Antibody design against a mycobacterial porin

The target is a porin from Mycobacterium: MKMIGRAAIWAAAVTVGLAATSGVRASAEDYLYVHTESARTRCSIGTHDVLCVSQTLELPVGFGNNAAEVDDTGKLQYLGVGMVGDPDRDIVLHYGQTYHLQGWTVLPTDHGTRFTNDRTGHGMFVSVHGIYSF

The starting Fv, numbered sequentially along its heavy (H:) and light (L:) chains: VH: EVQLVQSGAEVKKPGSSVKVSCKASGGIFSDYAFSWVRQAPGQGLEWMGGYNLVLDTANYAQKFQGRVTITADESTSTAYMELSSLRSEDTAVYYCARHDYVDSGGHFRLLNLLQYWGQGTLVTVSS VL: DIQMTQSPSSLSASVGDRVTITCRASQSIDDKLNWYQQKPGKAPKLLIYDASKLQSGVPSRFSGSGSGTDFTLTISSLQPEDFATYYCQQIYSKSFTFGQGTKLEIK

Structure prediction before any mutation:
């Protein structure tokens, strides 16, 4: 997989929009980026969706698909995406630690990572052996 | 502004190979995927395969697996399709088409739709 | 491969008519279906993607519907420039497939 030189698109906008939380926020501030300790799985975490890409994940459908996305209703879909996050600036997910990111509870383990939306209870489990939503 | 310009028509003998080029302009070449679609005279469209430059992966329709190779040259912004062991049934117009990636909600996503097409290249296979 | 069957193979209609063209998949493809228009001597043009979403620049008289296995392209008021062949395409599997086409002739 080629790394896309589109890191500027993923760069967090300056949070000048923090003062403008009154109406207009840059969409780039809606996502946090994480990867597992192995860096085999990289994810973007938004308030309404989680998208993960993995070098070793075989997806069941779609030309060019490399990612799985779940929304806050538990709807799972597969997409083709470019590079997710920045290897040098992502939050690293350490096994056995529970993270609370963007309204999701994230539990990385040695057999997969579970993302659960705190509001809805829906989410997905991502491992090298497969993906399911709940 | 987006243009896909294909190489000219070719006449080939059975058993030979053909390599059709598709020069792309407009945007960053390595940010796209390309499909190849052919159309025999008076017939419908047939997807042959594609190459995703972002992921560096190819997929081929089963019918063409083993006979088709789809490649790209970033230095010339040109996609290629090579079809070997040609038969008279391979007489067709061959189109290249571009898949775009778009920035959608902070994700750089592949669109699995064929919006931009080359002009087509007629390949005639005859004895 | 997923087989896509269009109906009818051809039809004739008058300017102003409502025209429907159907496409059936051999298995469920969710909403992963595109529609294209092709005029003689030209490359295909995308009309509808993901079953029902109108591509930018395509007139609103074109619409798409369906999910699963049965899909419909509708032209609400046929215009002279709509003479063309129409193709559906599934984008559900790793190997895309097109329907065989529907030739629309304007009376």
């Amino acid at each position: 997989m080629k790394m896309i030189g589109r890191a500027a698109i993923w760069a967090a906008a300056v949070t000048v929009g923090l003062a403008a939380t009154s109406g207009v926020r840059a969409s780039a501030e809606d996502y946090l980026y994480v990867h597992t300790e192995s860096a085999r799985t990289r994810c973007s975490i938004g308030t309404h969706d989680v998208l993960c890409v993995s070098q070793t994940l075989e997806l069941p459908v779609g030309f060019g698909n490399n990612a799985a996305e779940v929304d806050d209703t538990g709807k799972l879909q597969y997409l083709g995406v470019g590079m997710v996050g920045d290897p040098d600036r992502d939050i690293v997910l350490h096994y056995g630690q529970t993270y609370h990111l963007q309204g999701w509870t994230v539990l990385p383990t040695d057999h997969g990572t579970r993302f659960t939306n705190d509001r809805t209870g829906h989410g997905m489990f991502v491992s090298v052996h497969g993906i399911y939503s709940f | 502004e987006v243009q896909l310009v294909q190489s000219g028509a070719e006449v080939k003998k059975p058993g030979s190979s053909v390599k059709v080029s598709c020069k792309a302009s407009g945007g960053i070449f390595s940010d796209y995927a390309f499909s190849w679609v052919r159309q025999a005279p008076g017939q419908g469209l047939e997807w042959m395969g594609g190459y995703n430059l972002v992921l560096d992966t190819a997929n081929y329709a089963q019918k063409f697996q083993g006979r088709v190779t789809i490649t790209a040259d970033e230095s010339t912004s040109t996609a290629y399709m090579e079809l070997s062991s040609l038969r008279s049934e391979d007489t067709a117009v061959y189109y290249c088409a571009r898949h775009d990636y778009v920035d959608s909600g902070g994700h750089f996503r592949l669109l699995n739709l064929l919006q931009y097409w080359g002009q087509g290249t007629l390949v005639t296979v005859s004895s | 491969d997923i087989q896509m069957t269009q109906s009818p193979s051809s039809l004739s209609a008058s300017v102003g008519d409502r025209v429907t063209i159907t496409c059936r998949a051999s298995q469920s493809i969710d909403d992963k279906l595109n529609w294209y228009q092709q005029k003689p001597g030209k490359a295909p043009k995308l009309l509808i993607y993901d079953a029902s979403k109108l591509q930018s620049g395509v007139p609103s008289r074109f619409s798409g519907s369906g999910s699963g296995t049965d899909f419909t392209l509708t032209i609400s008021s046929l215009q002279p420039e709509d003479f063309a062949t129409y193709y559906c395409q599934q984008i559900y599997s790793k190997s895309f497939t097109f329907g065989q086409g529907t030739k629309l002739e304007i009376k």

All structures here are models, and every verdict on whether binding improves, weakens or holds steady comes from computation, not measurement.

Trial 1, H:R109H/L:Y92P, is predicted to be very harmful relative to the starting design, which remains the baseline. H:Arg109 forms a salt bridge with target Glu69 and lies against target Leu79, while L:Tyr92 touches target Val61 and shares a backbone hydrogen bond with target Gly62. The variant cannot be placed reliably on the target. Histidine is shorter than arginine and mostly neutral, and proline restricts the backbone and lacks an amide hydrogen, so either replacement could be responsible.

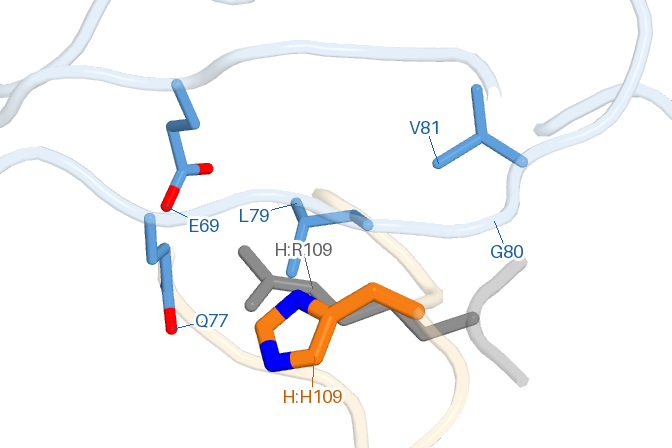
H:R109H is shown with the old side chain in gray, the new one in orange, and target residues including Glu69 and Leu79 in blue. Each close-up shows one of several predicted models, with close polar atoms joined by dashes; the text follows the consensus of the predictions, so the two can differ.

Trial 2, H:N52V, ranks higher and becomes the baseline. In CDR-H2, the asparagine only grazes target Phe63 and Gly64, whereas valine packs against the Phe63 ring. The pose shifts, and H:Ala33 loses its own contact with that ring. A nonpolar side chain probably suits this aromatic neighbor better than a polar amide does.

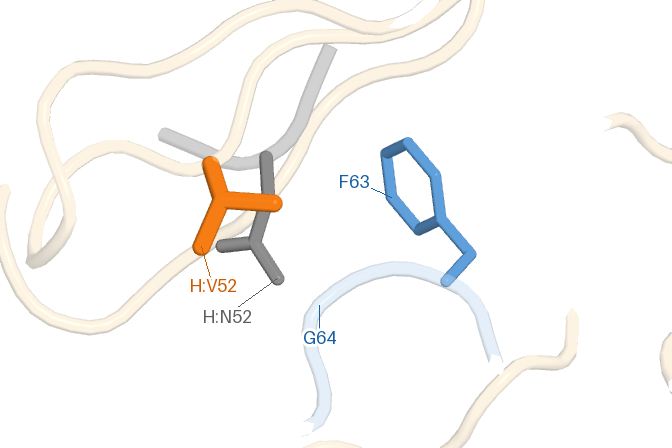
H:N52V is shown with target Phe63 and Gly64.

Trial 3, L:Y92I, is predicted to be harmless but no better, and is not kept. Isoleucine in this CDR-L3 position gives up the tyrosine's packing with target Val61 and the backbone hydrogen bond to target Gly62, only brushing both residues. In the shifted pose L:Lys94 meets Val61 instead, which may offset the loss.

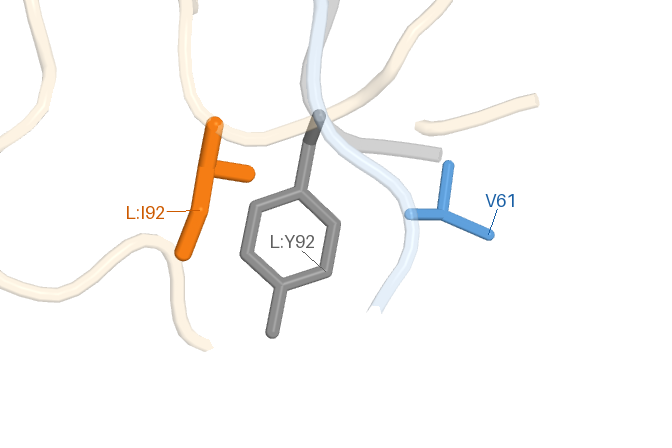
L:Y92I is shown with target Val61.

Trial 4, H:G27M/H:L110H, is computed to be unfavorable and is dropped. Position 27 in CDR-H1 has no stable target contact with either residue. In CDR-H3, H:Leu110 rests on target Gly64 and Gly80 and hydrogen-bonds to Gly80 backbone to backbone. Histidine retains the Gly80 contacts but loses Gly64, and as the pose moves, H:Phe108 loses its backbone bond to target Gly82. The more polar ring may unsettle this backbone pairing, although its effect is not isolated.

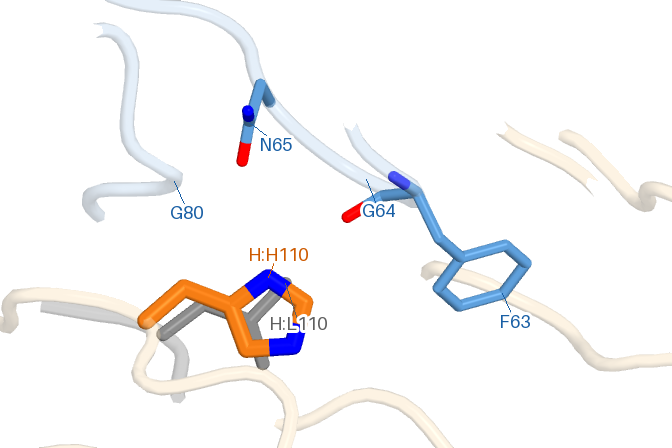
H:L110H is shown with target Phe63, Gly64, Asn65 and Gly80.

Trial 5, H:G27D, ranks about level with the baseline and is not carried forward. The pose shifts, but neither glycine nor aspartate engages the target consistently, which may be why this CDR-H1 site tolerates a charge.

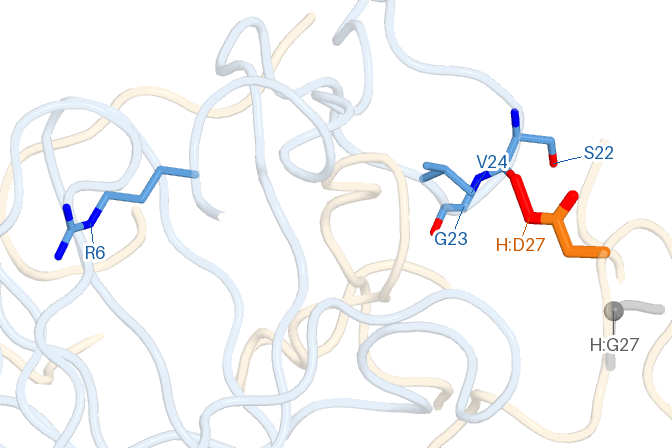
H:G27D is shown with target Arg6, Ser22, Gly23 and Val24.

Trial 6, H:G50W/H:V102K, ranks far worse, so the baseline stands. H:Gly50 in CDR-H2 lies at the fringe of target Phe63, and H:Val102 in CDR-H3 has no lasting target contact. The variant yields no trustworthy model of the complex. Tryptophan in place of glycine could crowd the space that Phe63 occupies, but the lysine may also contribute.

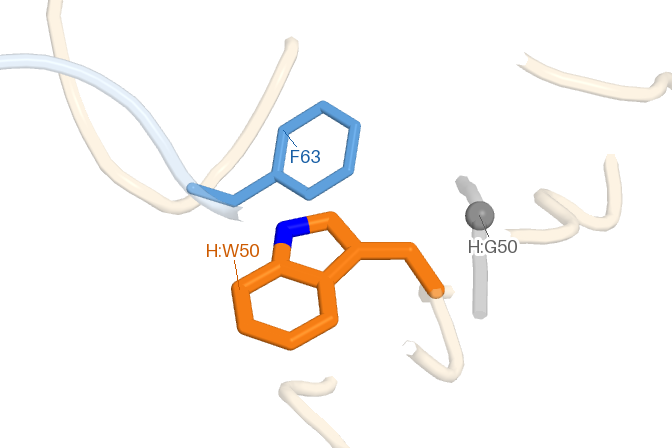
H:G50W is shown with target Phe63.

Trial 7, H:G26S/H:D100S, is expected to hurt and is set aside. Neither the CDR-H1 site nor the CDR-H3 site holds a steady contact with the target, before or after. The pose changes, but the contacts do not explain the decline.

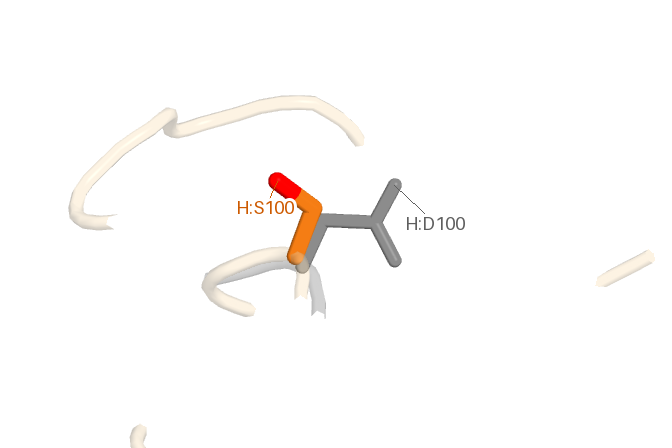
H:D100S is shown with the old binder laid onto the new pose and no target residue near enough to draw.

Trial 8, H:H107Y, is predicted to be helpful and joins H:N52V in the baseline. Like the histidine, this CDR-H3 tyrosine lies against target Leu51 and Val81, and it adds a hydrogen bond to target Glu69. As the pose adjusts, H:Arg109 loses its salt bridge to Glu69, and L:Tyr92 loses its contacts with target Val61 and Gly62. A gain despite those losses suggests that the longer, hydroxyl-tipped ring fits this partly nonpolar, partly polar patch well.

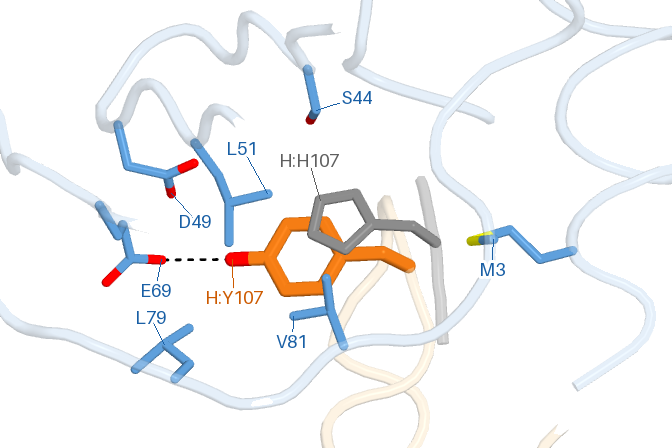
H:H107Y is shown with target residues including Ser44, Leu51, Glu69 and Val81.

Trial 9, H:G105R, ranks lower and is not adopted. The CDR-H3 glycine skims target Trp10, Glu29 and Tyr31. Arginine settles against Tyr31, while the pose shifts and H:Leu110 leaves target Gly64. The loop may prefer glycine's flexibility or small size, but the contacts alone give no clear cause.

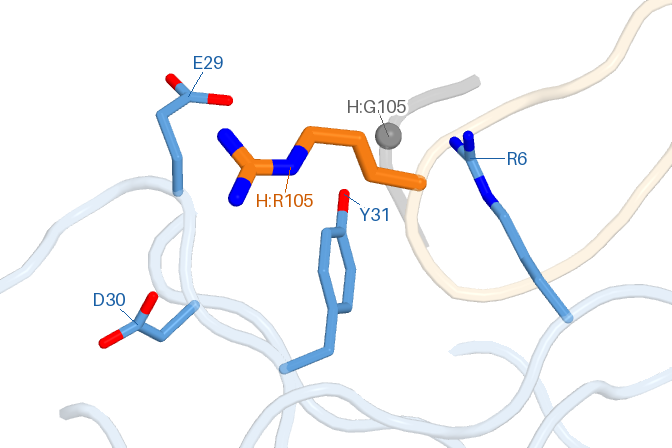
H:G105R is shown with target Arg6, Glu29, Asp30 and Tyr31.

Trial 10, H:Y107F/H:L110N, is computed to be strongly unfavorable and is discarded. No dependable pose emerges. Phenylalanine lacks the hydroxyl with which H:Tyr107 can reach target Glu69, and asparagine puts an amide where H:Leu110 covers target Gly64 and Gly80. This echoes trial 4, which also makes position 110 more polar, though neither trial tests that position alone.

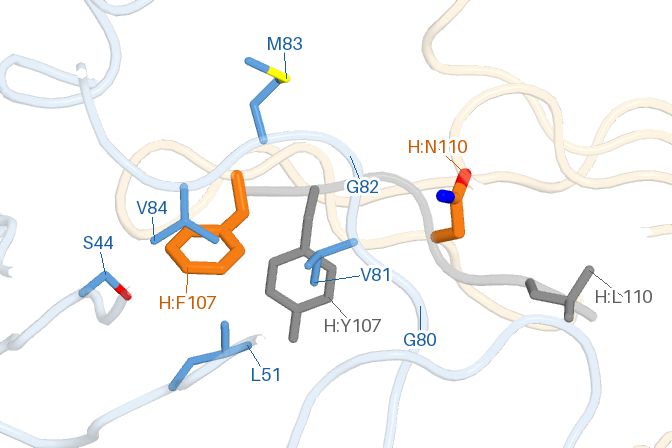
H:Y107F/H:L110N is shown with target residues including Ser44, Leu51, Gly80 and Val81.

Trial 11, H:G106M, is computed to be roughly neutral, leaving the baseline unchanged. This CDR-H3 position keeps its backbone hydrogen bond to target Tyr33, and methionine adds packing with target Tyr31. The pose shifts and H:Leu110 again parts from target Gly64, so gain and loss may cancel. A similar exchange occurs in trial 9, which suggests that losing Gly64 is not the whole reason for the decline there.

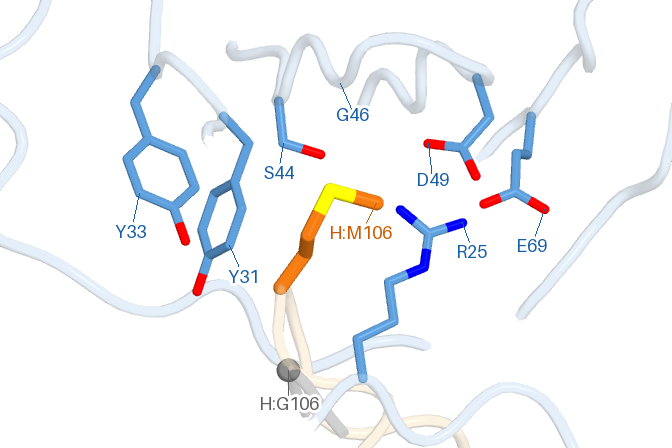
H:G106M is shown with the old binder laid onto the new pose, among target residues including Tyr31 and Tyr33.

Trial 12, H:R109N/H:N112I, is expected to hurt badly and is not kept. In the baseline CDR-H3, H:Arg109 leans on target Leu79 and H:Asn112 hydrogen-bonds to the backbone of target Phe63. The variant finds no convincing position on the target. An isoleucine side chain cannot form that hydrogen bond, a plausible cause that cannot be separated from the change at 109.

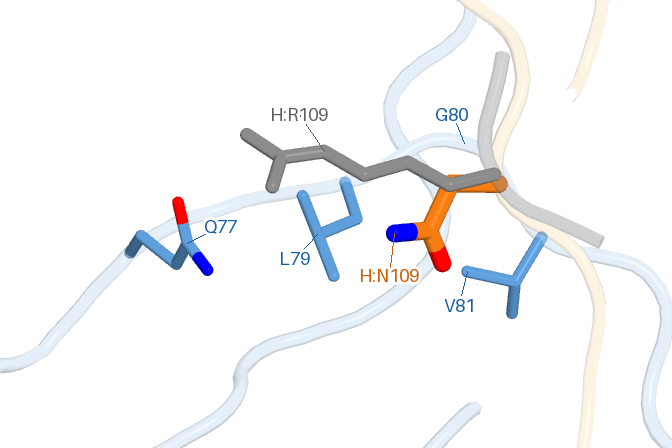
H:R109N is shown with target Gln77, Leu79, Gly80 and Val81.

Trial 13, L:F96R, is predicted to be harmful, and the phenylalanine stays. Both side chains contact target Phe63 from CDR-L3, but with arginine present, H:Asn112 loses its hydrogen bond to the Phe63 backbone. A charged group is probably a poorer partner for the ring in this setting, and it appears to disturb the neighboring polar contact.

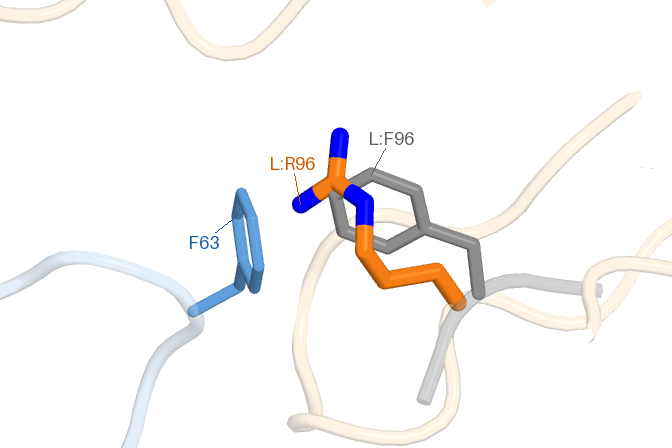
L:F96R is shown with target Phe63.

Trial 14, H:L55D/H:R109V, ranks better, and both replacements are kept. In CDR-H2, H:Leu55 touches target Gly64 and Asn66; aspartate loses the former but stays against Asn66 and hydrogen-bonds to it. At 109, valine trades the arginine's packing with target Leu79 for glancing contact with Leu79, Gly80 and Val81. The pose shifts, bringing H:Val54 onto target Gly82 and L:Tyr92 back onto target Val61. A carboxylate suits the Asn66 amide, and the arginine may be dispensable with its salt bridge already gone, but neither replacement can be credited alone.

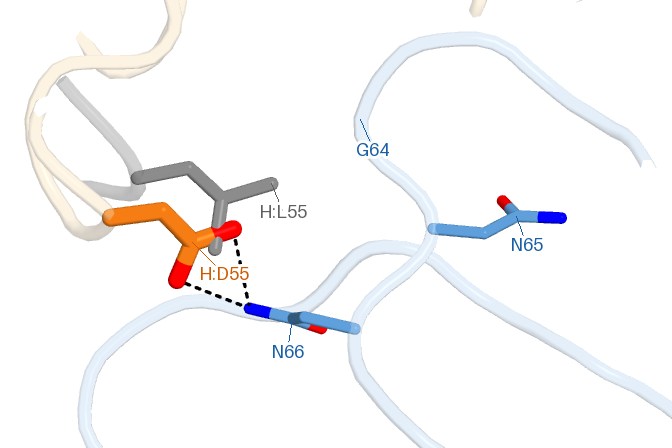
H:L55D is shown with target Gly64, Asn65 and Asn66.

The best design overall carries H:N52V/H:L55D/H:H107Y/H:R109V. It ranks far higher than the starting design, and its interface is predicted with moderate confidence.

Its sequence is: VH: EVQLVQSGAEVKKPGSSVKVSCKASGGIFSDYAFSWVRQAPGQGLEWMGGYVLVDDTANYAQKFQGRVTITADESTSTAYMELSSLRSEDTAVYYCARHDYVDSGGYFVLLNLLQYWGQGTLVTVSS VL: DIQMTQSPSSLSASVGDRVTITCRASQSIDDKLNWYQQKPGKAPKLLIYDASKLQSGVPSRFSGSGSGTDFTLTISSLQPEDFATYYCQQIYSKSFTFGQGTKLEIK

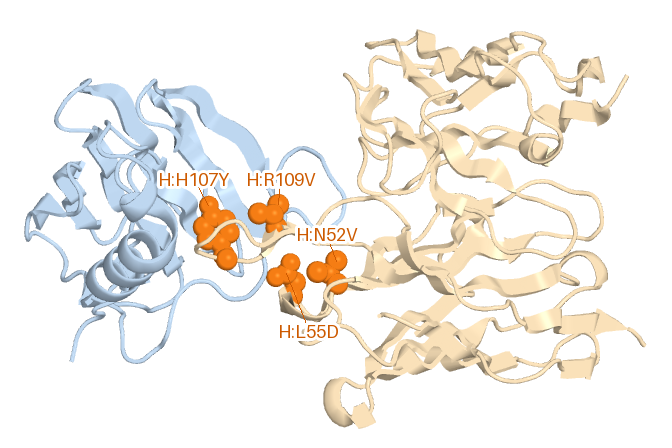
The whole final complex is shown with the target in pale blue, the binder in pale orange, and the side chains that differ from the start as orange spheres.

The predictions favor a binder that surrounds target Phe63 with a largely uncharged pocket, formed here by H:Trp47, H:Val52, H:Asn59, H:His99, H:Asn112 and L:Phe96. Single replacements support nonpolar valine over asparagine at H:52 and aromatic phenylalanine over arginine at L:96. Paired replacements suggest, less firmly, keeping H:50 small and keeping an amide at H:112 to bond with the Phe63 backbone.

They also favor a CDR-H3 that pairs its backbone with a target loop, H:Phe108 with Gly82 and H:Leu110 with Gly80, while the H:Gly106 backbone bonds to target Tyr33. Tyrosine is preferred to histidine at H:107, where it ends up against target Ser44, Leu51 and Val81. Its hydrogen bond to target Glu69 is absent from the final model, so fit may matter more than that bond. At the edges, H:Asp55 offers a hydrogen bond acceptor to target Asn66, and L:Tyr92 meets target Val61 and Gly62, though isoleucine is tolerated there. H:109 need not stay positively charged, at least alongside H:Tyr107 and H:Asp55.

The clearest things to avoid, by these predictions, are arginine at L:96 and at H:105. Polar residues at H:110, bulk at H:50, isoleucine at H:112 and proline at L:92 are suspect on paired evidence only, as are the serines at H:26 and H:100, which rank lower together without steadily touching the target.